# Designing an antibody Fv against molybdopterin converting factor subunit 1

Target, molybdopterin converting factor subunit 1 from Rhodobacterales: MQVYYFSWVREKVGTGQEEIQTNSNTVKDLIDELSSKGENYTLAFSNLEHIKVAVDQVFVSDFNHPIKNAKEIAFFPPVTGG

Starting Fv, numbered sequentially along each chain: VH: EVQLQESGPSLVKPSQTLSLTCSVTGDSVTSDPWSWIRKFPGNKLEYMGYIDYDGDTYYHPSLKSRISITRDTSKNQYYLQLNSVTTEDTATYYCARYDLEYWGQGTSVTVSS VL: DIVLTQSPATLSVTPGDSVSLSCRASQSVFFMLHWYQQKSHESPRLLIKYASILLSGIPSRFSGSGSGTDFTLSINSVETEDFGMYFCQQHVELPLTFGGGTKLEIK

Predicted complex (target, then binder):
Amino acid sequence: MQVYYFSWVREKVGTGQEEIQTNSNTVKDLIDELSSKGENYTLAFSNLEHIKVAVDQVFVSDFNHPIKNAKEIAFFPPVTGG
Amino acid sequence: EVQLQESGPSLVKPSQTLSLTCSVTGDSVTSDPWSWIRKFPGNKLEYMGYIDYDGDTYYHPSLKSRISITRDTSKNQYYLQLNSVTTEDTATYYCARYDLEYWGQGTSVTVSS
Amino acid sequence: DIVLTQSPATLSVTPGDSVSLSCRASQSVFFMLHWYQQKSHESPRLLIKYASILLSGIPSRFSGSGSGTDFTLSINSVETEDFGMYFCQQHVELPLTFGGGTKLEIK
């Protein structure tokens, strides 16, 4: 699975993309797994209200959204107004 | 509602330091990254940098040697300092939240003898 | 730095015409491309986020399309209040960058 990080999330994590092999079943499970990878990841995901997610280029509002068959996931800051 | 307002001098002499203040209401300067952007004559927009909720800064590489962005959390304000200005720094300066949805009104700064 | 190239530089149109504004990125920005309108003496106004999502309160005559490197802002039946500058902006990597703008002006 490809994971993308955009804007300040990219800056905090230290990379714009990586391939992740995961047994996580949901977006939330993946965030927990990524947050444990190191201090930079912990800081990037420390406040989930600052994180928006797209799964296979579709915006996700519920972090219980399944990811088992997802090919790519992107994490980025929200743009408010909607 | 989030509102931003720039304040500072409209005229600065070459080689001096440009100092601007952004006053934020309706949000906290510690809740998001906060940015400075400028618009040159001819409508070119340049992202200058930000200060994040931890106080860490990002600066555009071309400005890194002479820019400083700071904040005062008790006043809910953040600041731009641009050292050693030249006439090429003449622009309208905006403060904006990092998502660039909320912008200040803009303040016109002329660098001239 | 990601360069955003907008074309044309100027569009001269009559109210009621339909127009398309182009933004091309020097490398993929995925869907992380936003469109702004700026009228004289005003700050930029966000019109479209994430290439195609219209902000609340923006007239439905505005639409956006594209992904990757090629993006289009369309205005169906231009109204007099639509004249001004239009900028695209990428939010993939720092520094955040803007296109050079398209001026929409009355013919």

Nothing here is measured experimentally; structures and binding outcomes are both computational predictions.

## Around target W8 and F6

Trial 1. Heavy-chain Y98 lies against target S7 and W8, hydrogen-bonding to the W8 backbone, and light-chain F30 touches target Y4 and F6. Is predicted binding enhanced by heavy-chain Y98→F + light-chain F30→H?

Result: Yes, enhanced, and this variant becomes the parent, the design that new edits build on and are compared with. Both positions keep their packing partners. The W8 hydrogen bond disappears, while light-chain H91 gains one to target S7. Neither edit can be credited alone.

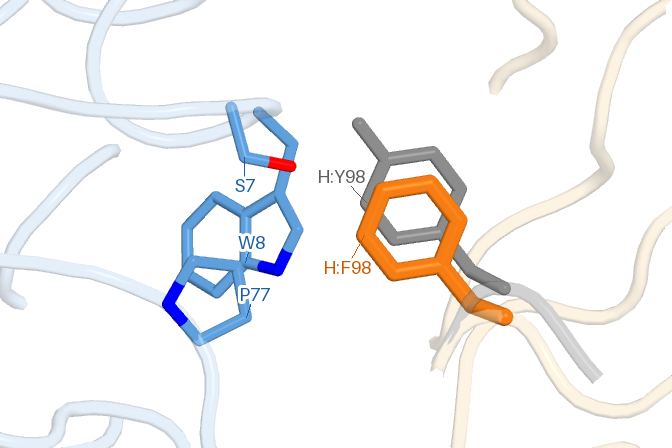
Heavy-chain Y98→F, with the old side chain gray, the new one orange, and target S7, W8 and P77 blue. The close-ups each come from a single predicted structure, whose polar contacts are dashed; the text goes by what most predictions agree on, which may be fewer bonds.

Trial 2. Heavy-chain P33, in CDR-H1, only grazes target W8. Rank P33→F against the parent: which is predicted to bind more strongly?

Result: The variant appears stronger and becomes the parent. The new ring rests against target W8 and K12, probably covering nonpolar surface that proline is too small to reach.

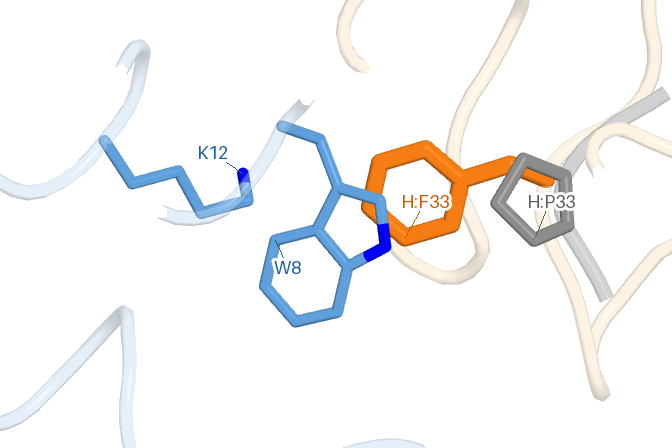
Heavy-chain P33→F beside target W8 and K12.

Trial 3. Light-chain F31, in CDR-L1, nestles among target F6, A54, F59 and F76. How does F31→I compare with the parent in predicted affinity?

Result: It falls short and is dropped. Isoleucine reaches only target F59, and light-chain Y50 loses its hydrogen bond to target P77. This largely aromatic patch seems to need a broad ring.

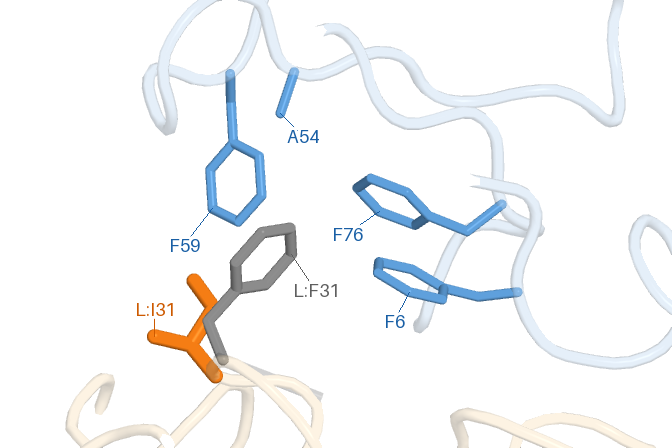
Light-chain F31→I with target F6, A54, F59 and F76.

Trial 4. Heavy-chain Y50, in CDR-H2, leans on target W8. True or false: Y50→M strengthens predicted binding.

Result: False; it is essentially unchanged, and the parent stays. Methionine hardly reaches W8, suggesting that this particular contact contributes little.

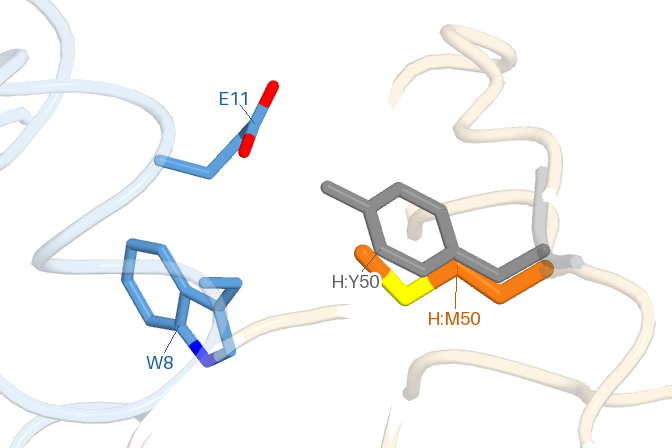
Heavy-chain Y50→M near target W8 and E11.

## The light-chain loops and the target's C-terminal tail

Trial 5. Light-chain F31 occupies the aromatic patch. Light-chain Y50 touches target K52, F59, F76 and V79 and hydrogen-bonds to the P77 and V79 backbone. Light-chain V92 touches target F6 and shares a backbone hydrogen bond with S7. What is the expected binding outcome of light-chain F31→L + Y50→R + V92→T?

Result: Probably greatly diminished binding, so the edits are discarded. The variant cannot be placed reliably on the target, leaving no contacts to interpret. Removing two rings from a hydrophobic patch while adding a charge is a plausible cause.

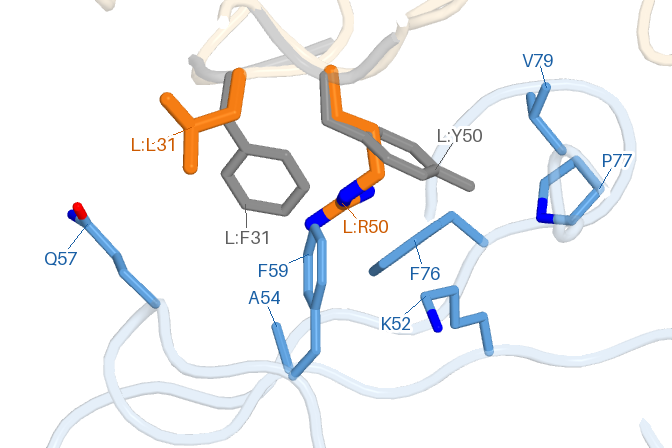
Light-chain Y50→R + F31→L, laid onto the parent's pose, with target K52, A54, F59, F76 and V79.

Trial 6. Heavy-chain E101, in CDR-H3, touches target G81 and hydrogen-bonds to T80 and the G82 backbone. If E101→Y were made, would predicted binding suffer?

Result: No, it would improve, and the edit is kept. Tyrosine lies against target T80 without those hydrogen bonds. A ring may suit the tail because it is less costly to remove from water than a carboxylate.

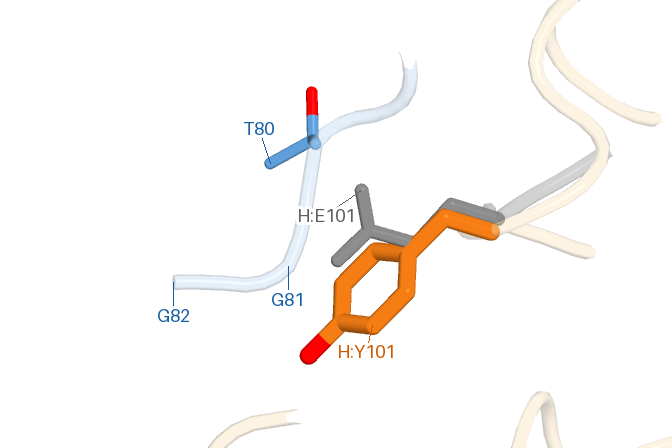
Heavy-chain E101→Y beside target T80, G81 and G82.

Trial 7. Light-chain H91, in CDR-L3, touches and hydrogen-bonds to target S7. Is predicted binding enhanced by H91→L?

Result: No, essentially unaltered, so the parent stays. Leucine bonds to S7 backbone to backbone, and light-chain L94 also reaches that serine. These gains may offset contacts lost by light-chain F31 and Y50.

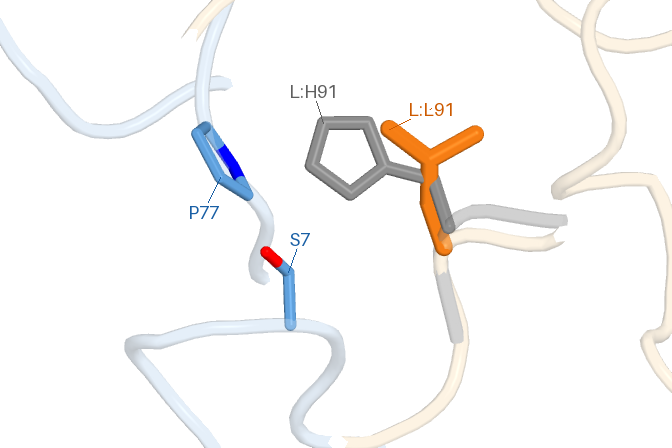
Light-chain H91→L with target S7 and P77.

Trial 8. Light-chain L94 rests against target E11. Rank L94→M against the parent: which is predicted to bind more strongly?

Result: Neither; they look equivalent, and the edit is not kept. Methionine retains target E11 and adds S7, a contact that apparently brings little.

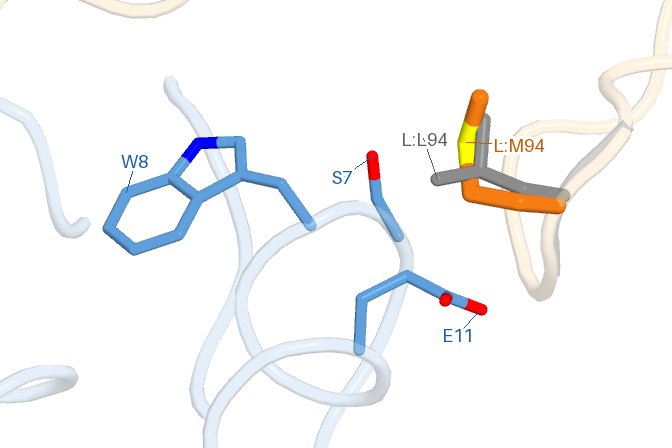
Light-chain L94→M near target S7, W8 and E11.

Trial 9. Heavy-chain D99 touches target V79 and hydrogen-bonds to the side chain and backbone of T80. Light-chain V92 meets target F6 and S7, and light-chain L94 meets target E11. How does heavy-chain D99→P + light-chain V92→E + light-chain L94→E compare with the parent in predicted affinity?

Result: It falls far short and is dropped. Light-chain E92 gains a salt bridge to target R10, but light-chain E94 puts a like charge beside target E11, and the proline touches target P78 and V79 without bonding to T80. Repulsion and lost hydrogen bonds may outweigh the bridge.

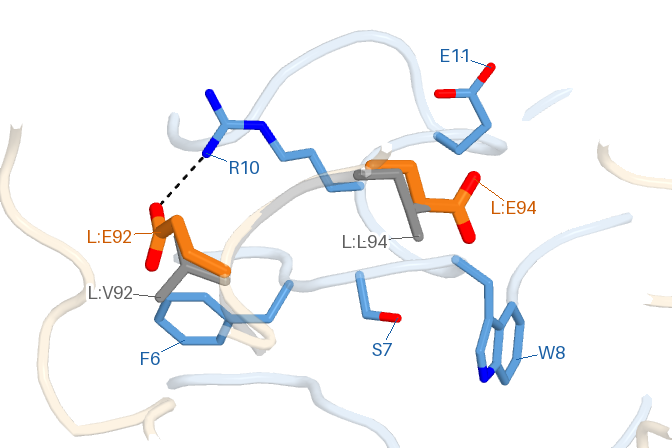
Light-chain V92→E + L94→E with target F6, S7, W8, R10 and E11.

## Target H50, W8 and the stretch from P77 to G82

Trial 10. Heavy-chain D32 touches target H50, while heavy-chain F33 and Y50 touch target W8. True or false: heavy-chain D32→Y + F33→Y + Y50→S strengthens predicted binding.

Result: False; it gets weaker, and the parent stays. Both new tyrosines keep the old partners, and heavy-chain Y32 adds a hydrogen bond to the target P78 backbone. The serine makes no lasting contact, and heavy-chain Y53 and F98 lose target N47 and P77, respectively. Looser packing overall may be responsible, since trial 4 tolerates a weakened W8 contact alone.

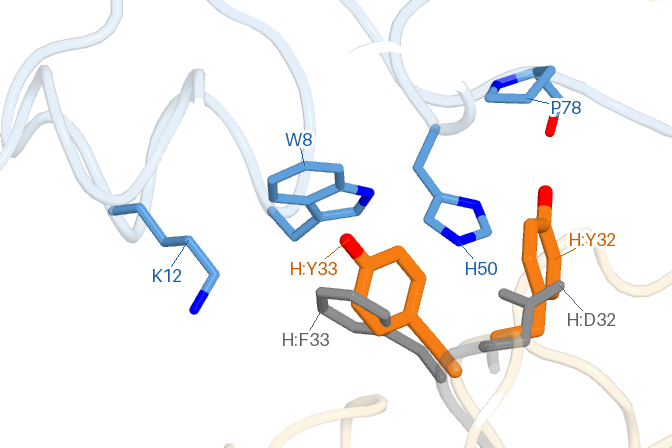
Heavy-chain D32→Y + F33→Y with target W8, K12, H50 and P78.

Trial 11. Heavy-chain Y53 touches target N47 and H50, heavy-chain D99 holds target V79 and T80, and light-chain M32 spans target F6 and F76. What is the expected binding outcome of heavy-chain Y53→W + heavy-chain D99→Y + light-chain M32→V?

Result: Probably much weaker binding; none of the edits is kept. The tryptophan adds target W8, and the new tyrosine bonds to target H50 and lies along P77 to V79. However, the T80 hydrogen bonds vanish, the valine misses target F76, and light-chain F31 loses target F6. These losses seem to outweigh the added contacts.

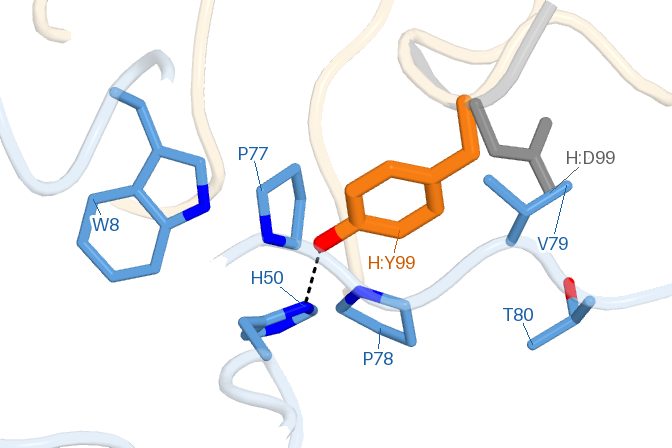
Heavy-chain D99→Y with target H50, P77, P78, V79 and T80.

Trial 12. Light-chain Y50, in CDR-L2, touches target K52, F59, F76 and V79 and bonds to the P77 and V79 backbone. If Y50→L were made, would predicted binding suffer?

Result: Yes, severely, so tyrosine stays. Leucine finds no stable contact, light-chain I53 loses target F59, and heavy-chain D99 loosens its hold on the tail. The tyrosine probably both covers hydrophobic surface and steadies nearby contacts.

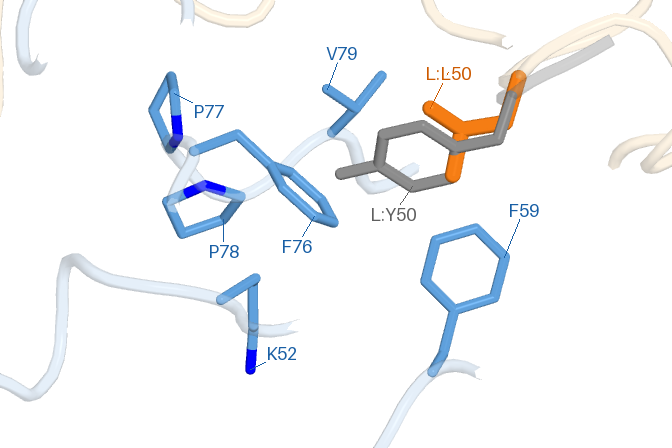
Light-chain Y50→L with target K52, F59, F76, P77 and V79.

Trial 13. Heavy-chain F33 touches target W8, heavy-chain Y101 touches target T80, and light-chain H30 touches target Y4 and F6. Is predicted binding enhanced by heavy-chain F33→P + heavy-chain Y101→E + light-chain H30→F, which restores their starting residues?

Result: No, greatly diminished, and the parent stays. Proline loses target W8, glutamate hydrogen-bonds to the tail again, and phenylalanine keeps target Y4 and F6. Several heavy-chain contacts with target N47 and H50 also go. This agrees with trials 2 and 6 but leaves the value of light-chain H30 unresolved.

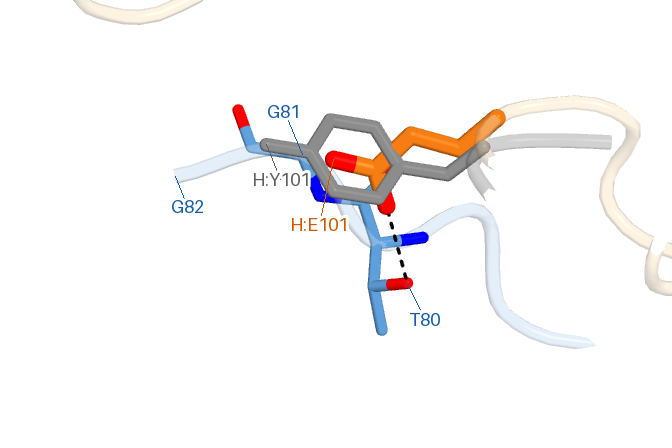
Heavy-chain Y101→E beside target T80, G81 and G82.

Trial 14. Heavy-chain D32 touches target H50. Heavy-chain R97 and D99 hydrogen-bond to target T80, the aspartate also touching V79. Rank heavy-chain D32→Q + R97→N + D99→M against the parent: which is predicted to bind more strongly?

Result: The parent, by far, so it stays. The Fv shifts on the target: glutamine just brushes target K71, asparagine has no steady partner, and methionine lands on target D56, Q57 and E72. The original polar residues may help set the binder's orientation.

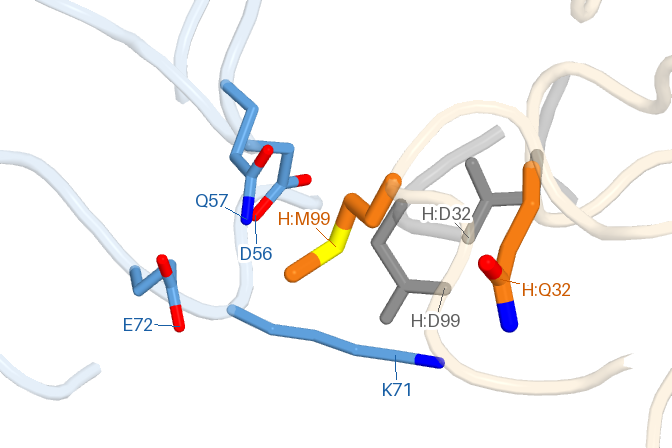
Heavy-chain D99→M + D32→Q, with the parent laid onto the new pose, near target D56, Q57, K71 and E72.

## CDR-L2 and CDR-L3

Trial 15. Light-chain S56 shares a backbone hydrogen bond with target G81. How does S56→T compare with the parent in predicted affinity?

Result: It matches the parent closely and is not kept. Threonine preserves that bond, adds another to G81 and touches target G82. Such additions at a probably flexible chain end may be worth little.

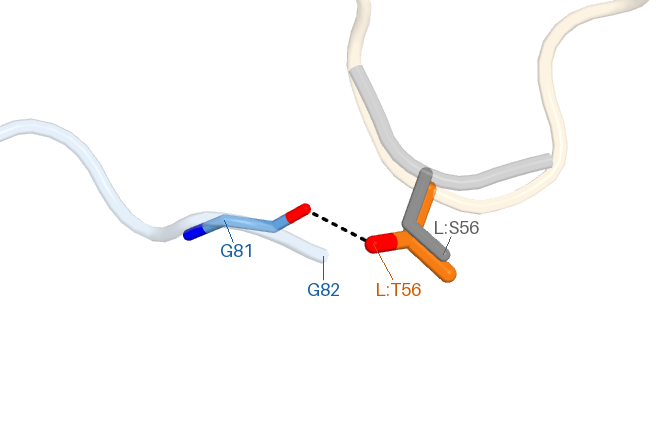
Light-chain S56→T beside target G81 and G82.

Trial 16. Light-chain H91 touches and bonds to target S7, and light-chain L94 touches target E11. True or false: light-chain H91→L + L94→M strengthens predicted binding.

Result: False; it is essentially unchanged, and the parent stays. Leucine makes a backbone bond with target S7, methionine touches S7 and E11, and light-chain F31 loses target F6. Two individually neutral edits remain neutral together.

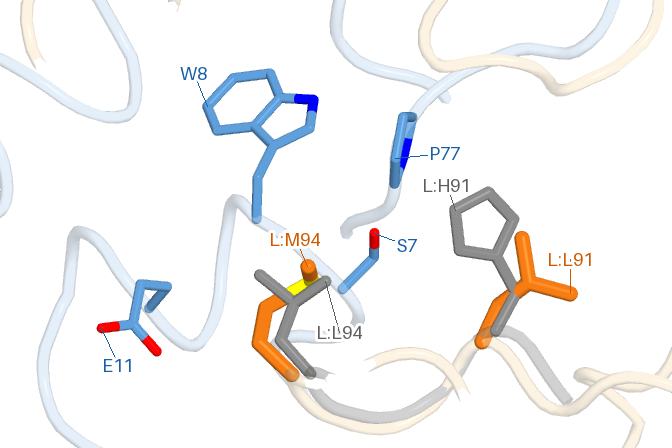
Light-chain H91→L + L94→M with target S7, W8, E11 and P77.

Trial 17. Light-chain Y50 lies against target K52, F59, F76 and V79, with hydrogen bonds to the P77 and V79 backbone. What is the expected binding outcome of Y50→F?

Result: Probably unchanged binding, so tyrosine stays. Phenylalanine gives up the hydrogen bonds and target K52 but keeps F59, F76 and V79. Set beside the leucine of trial 12, this suggests that the ring matters much more than the hydroxyl.

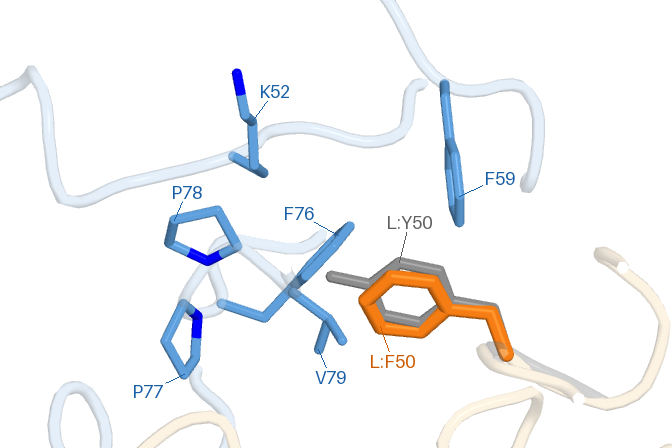
Light-chain Y50→F with target K52, F59, F76, P77 and V79.

Trial 18. Light-chain L55 touches target G81, light-chain H91 bonds to target S7, and light-chain V92 meets target F6 and the S7 backbone. If light-chain L55→M + H91→E + V92→A were made, would predicted binding suffer?

Result: No, it would improve, and all three edits are kept. Methionine touches target V79, glutamate holds S7 through side-chain and backbone hydrogen bonds, and alanine keeps its backbone bond but leaves F6. Several heavy-chain contacts move from target T80 toward G81 and G82. Fuller bonding to S7 or a resettled tail may explain the gain, but no edit is isolated.

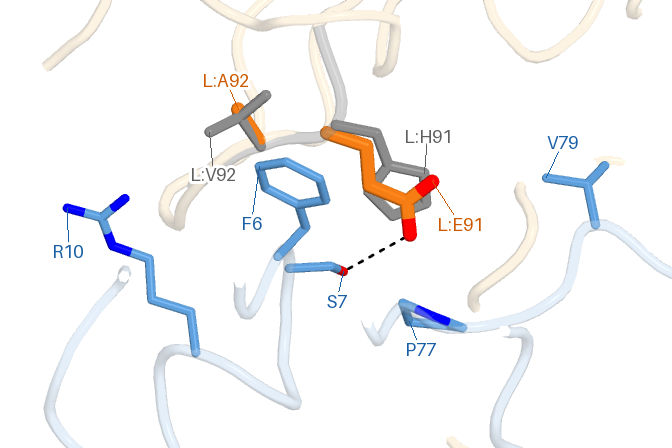
Light-chain H91→E + V92→A with target F6, S7, R10, P77 and V79.

## The whole interface

The best design overall comes from trial 18 and is predicted to bind far better than the start. It carries heavy-chain P33→F + Y98→F + E101→Y and light-chain F30→H + L55→M + H91→E + V92→A.

Final Fv: VH: EVQLQESGPSLVKPSQTLSLTCSVTGDSVTSDFWSWIRKFPGNKLEYMGYIDYDGDTYYHPSLKSRISITRDTSKNQYYLQLNSVTTEDTATYYCARFDLYYWGQGTSVTVSS VL: DIVLTQSPATLSVTPGDSVSLSCRASQSVHFMLHWYQQKSHESPRLLIKYASILMSGIPSRFSGSGSGTDFTLSINSVETEDFGMYFCQQEAELPLTFGGGTKLEIK

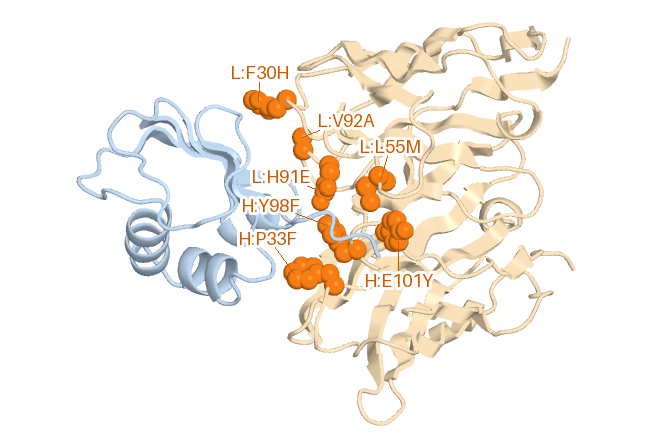
The final complex, with the target pale blue, the binder pale orange, and side chains that differ from the start as orange spheres.

The predictions favor aromatic rings at light-chain 31 and 50, over the target patch formed by F6, F59, F76 and V79. Either tyrosine or phenylalanine serves at light-chain 50. They also favor phenylalanine at heavy-chain 33 against target W8, and tyrosine at heavy-chain 101 along the tail.

Support for the polar contacts is less direct because it comes from combined edits. It favors keeping heavy-chain R97 and D99 hydrogen-bonded to the tail, and light-chain 91 and 92 bonded to target S7. Heavy-chain 50 and light-chain 94 tolerate methionine, and light-chain 56 tolerates threonine, without predicted gain.

The predictions argue against swapping the key light-chain rings for branched aliphatic side chains and, more tentatively, against placing an acid beside target E11 or trading the tail hydrogen bonds of heavy-chain D99 for extra packing.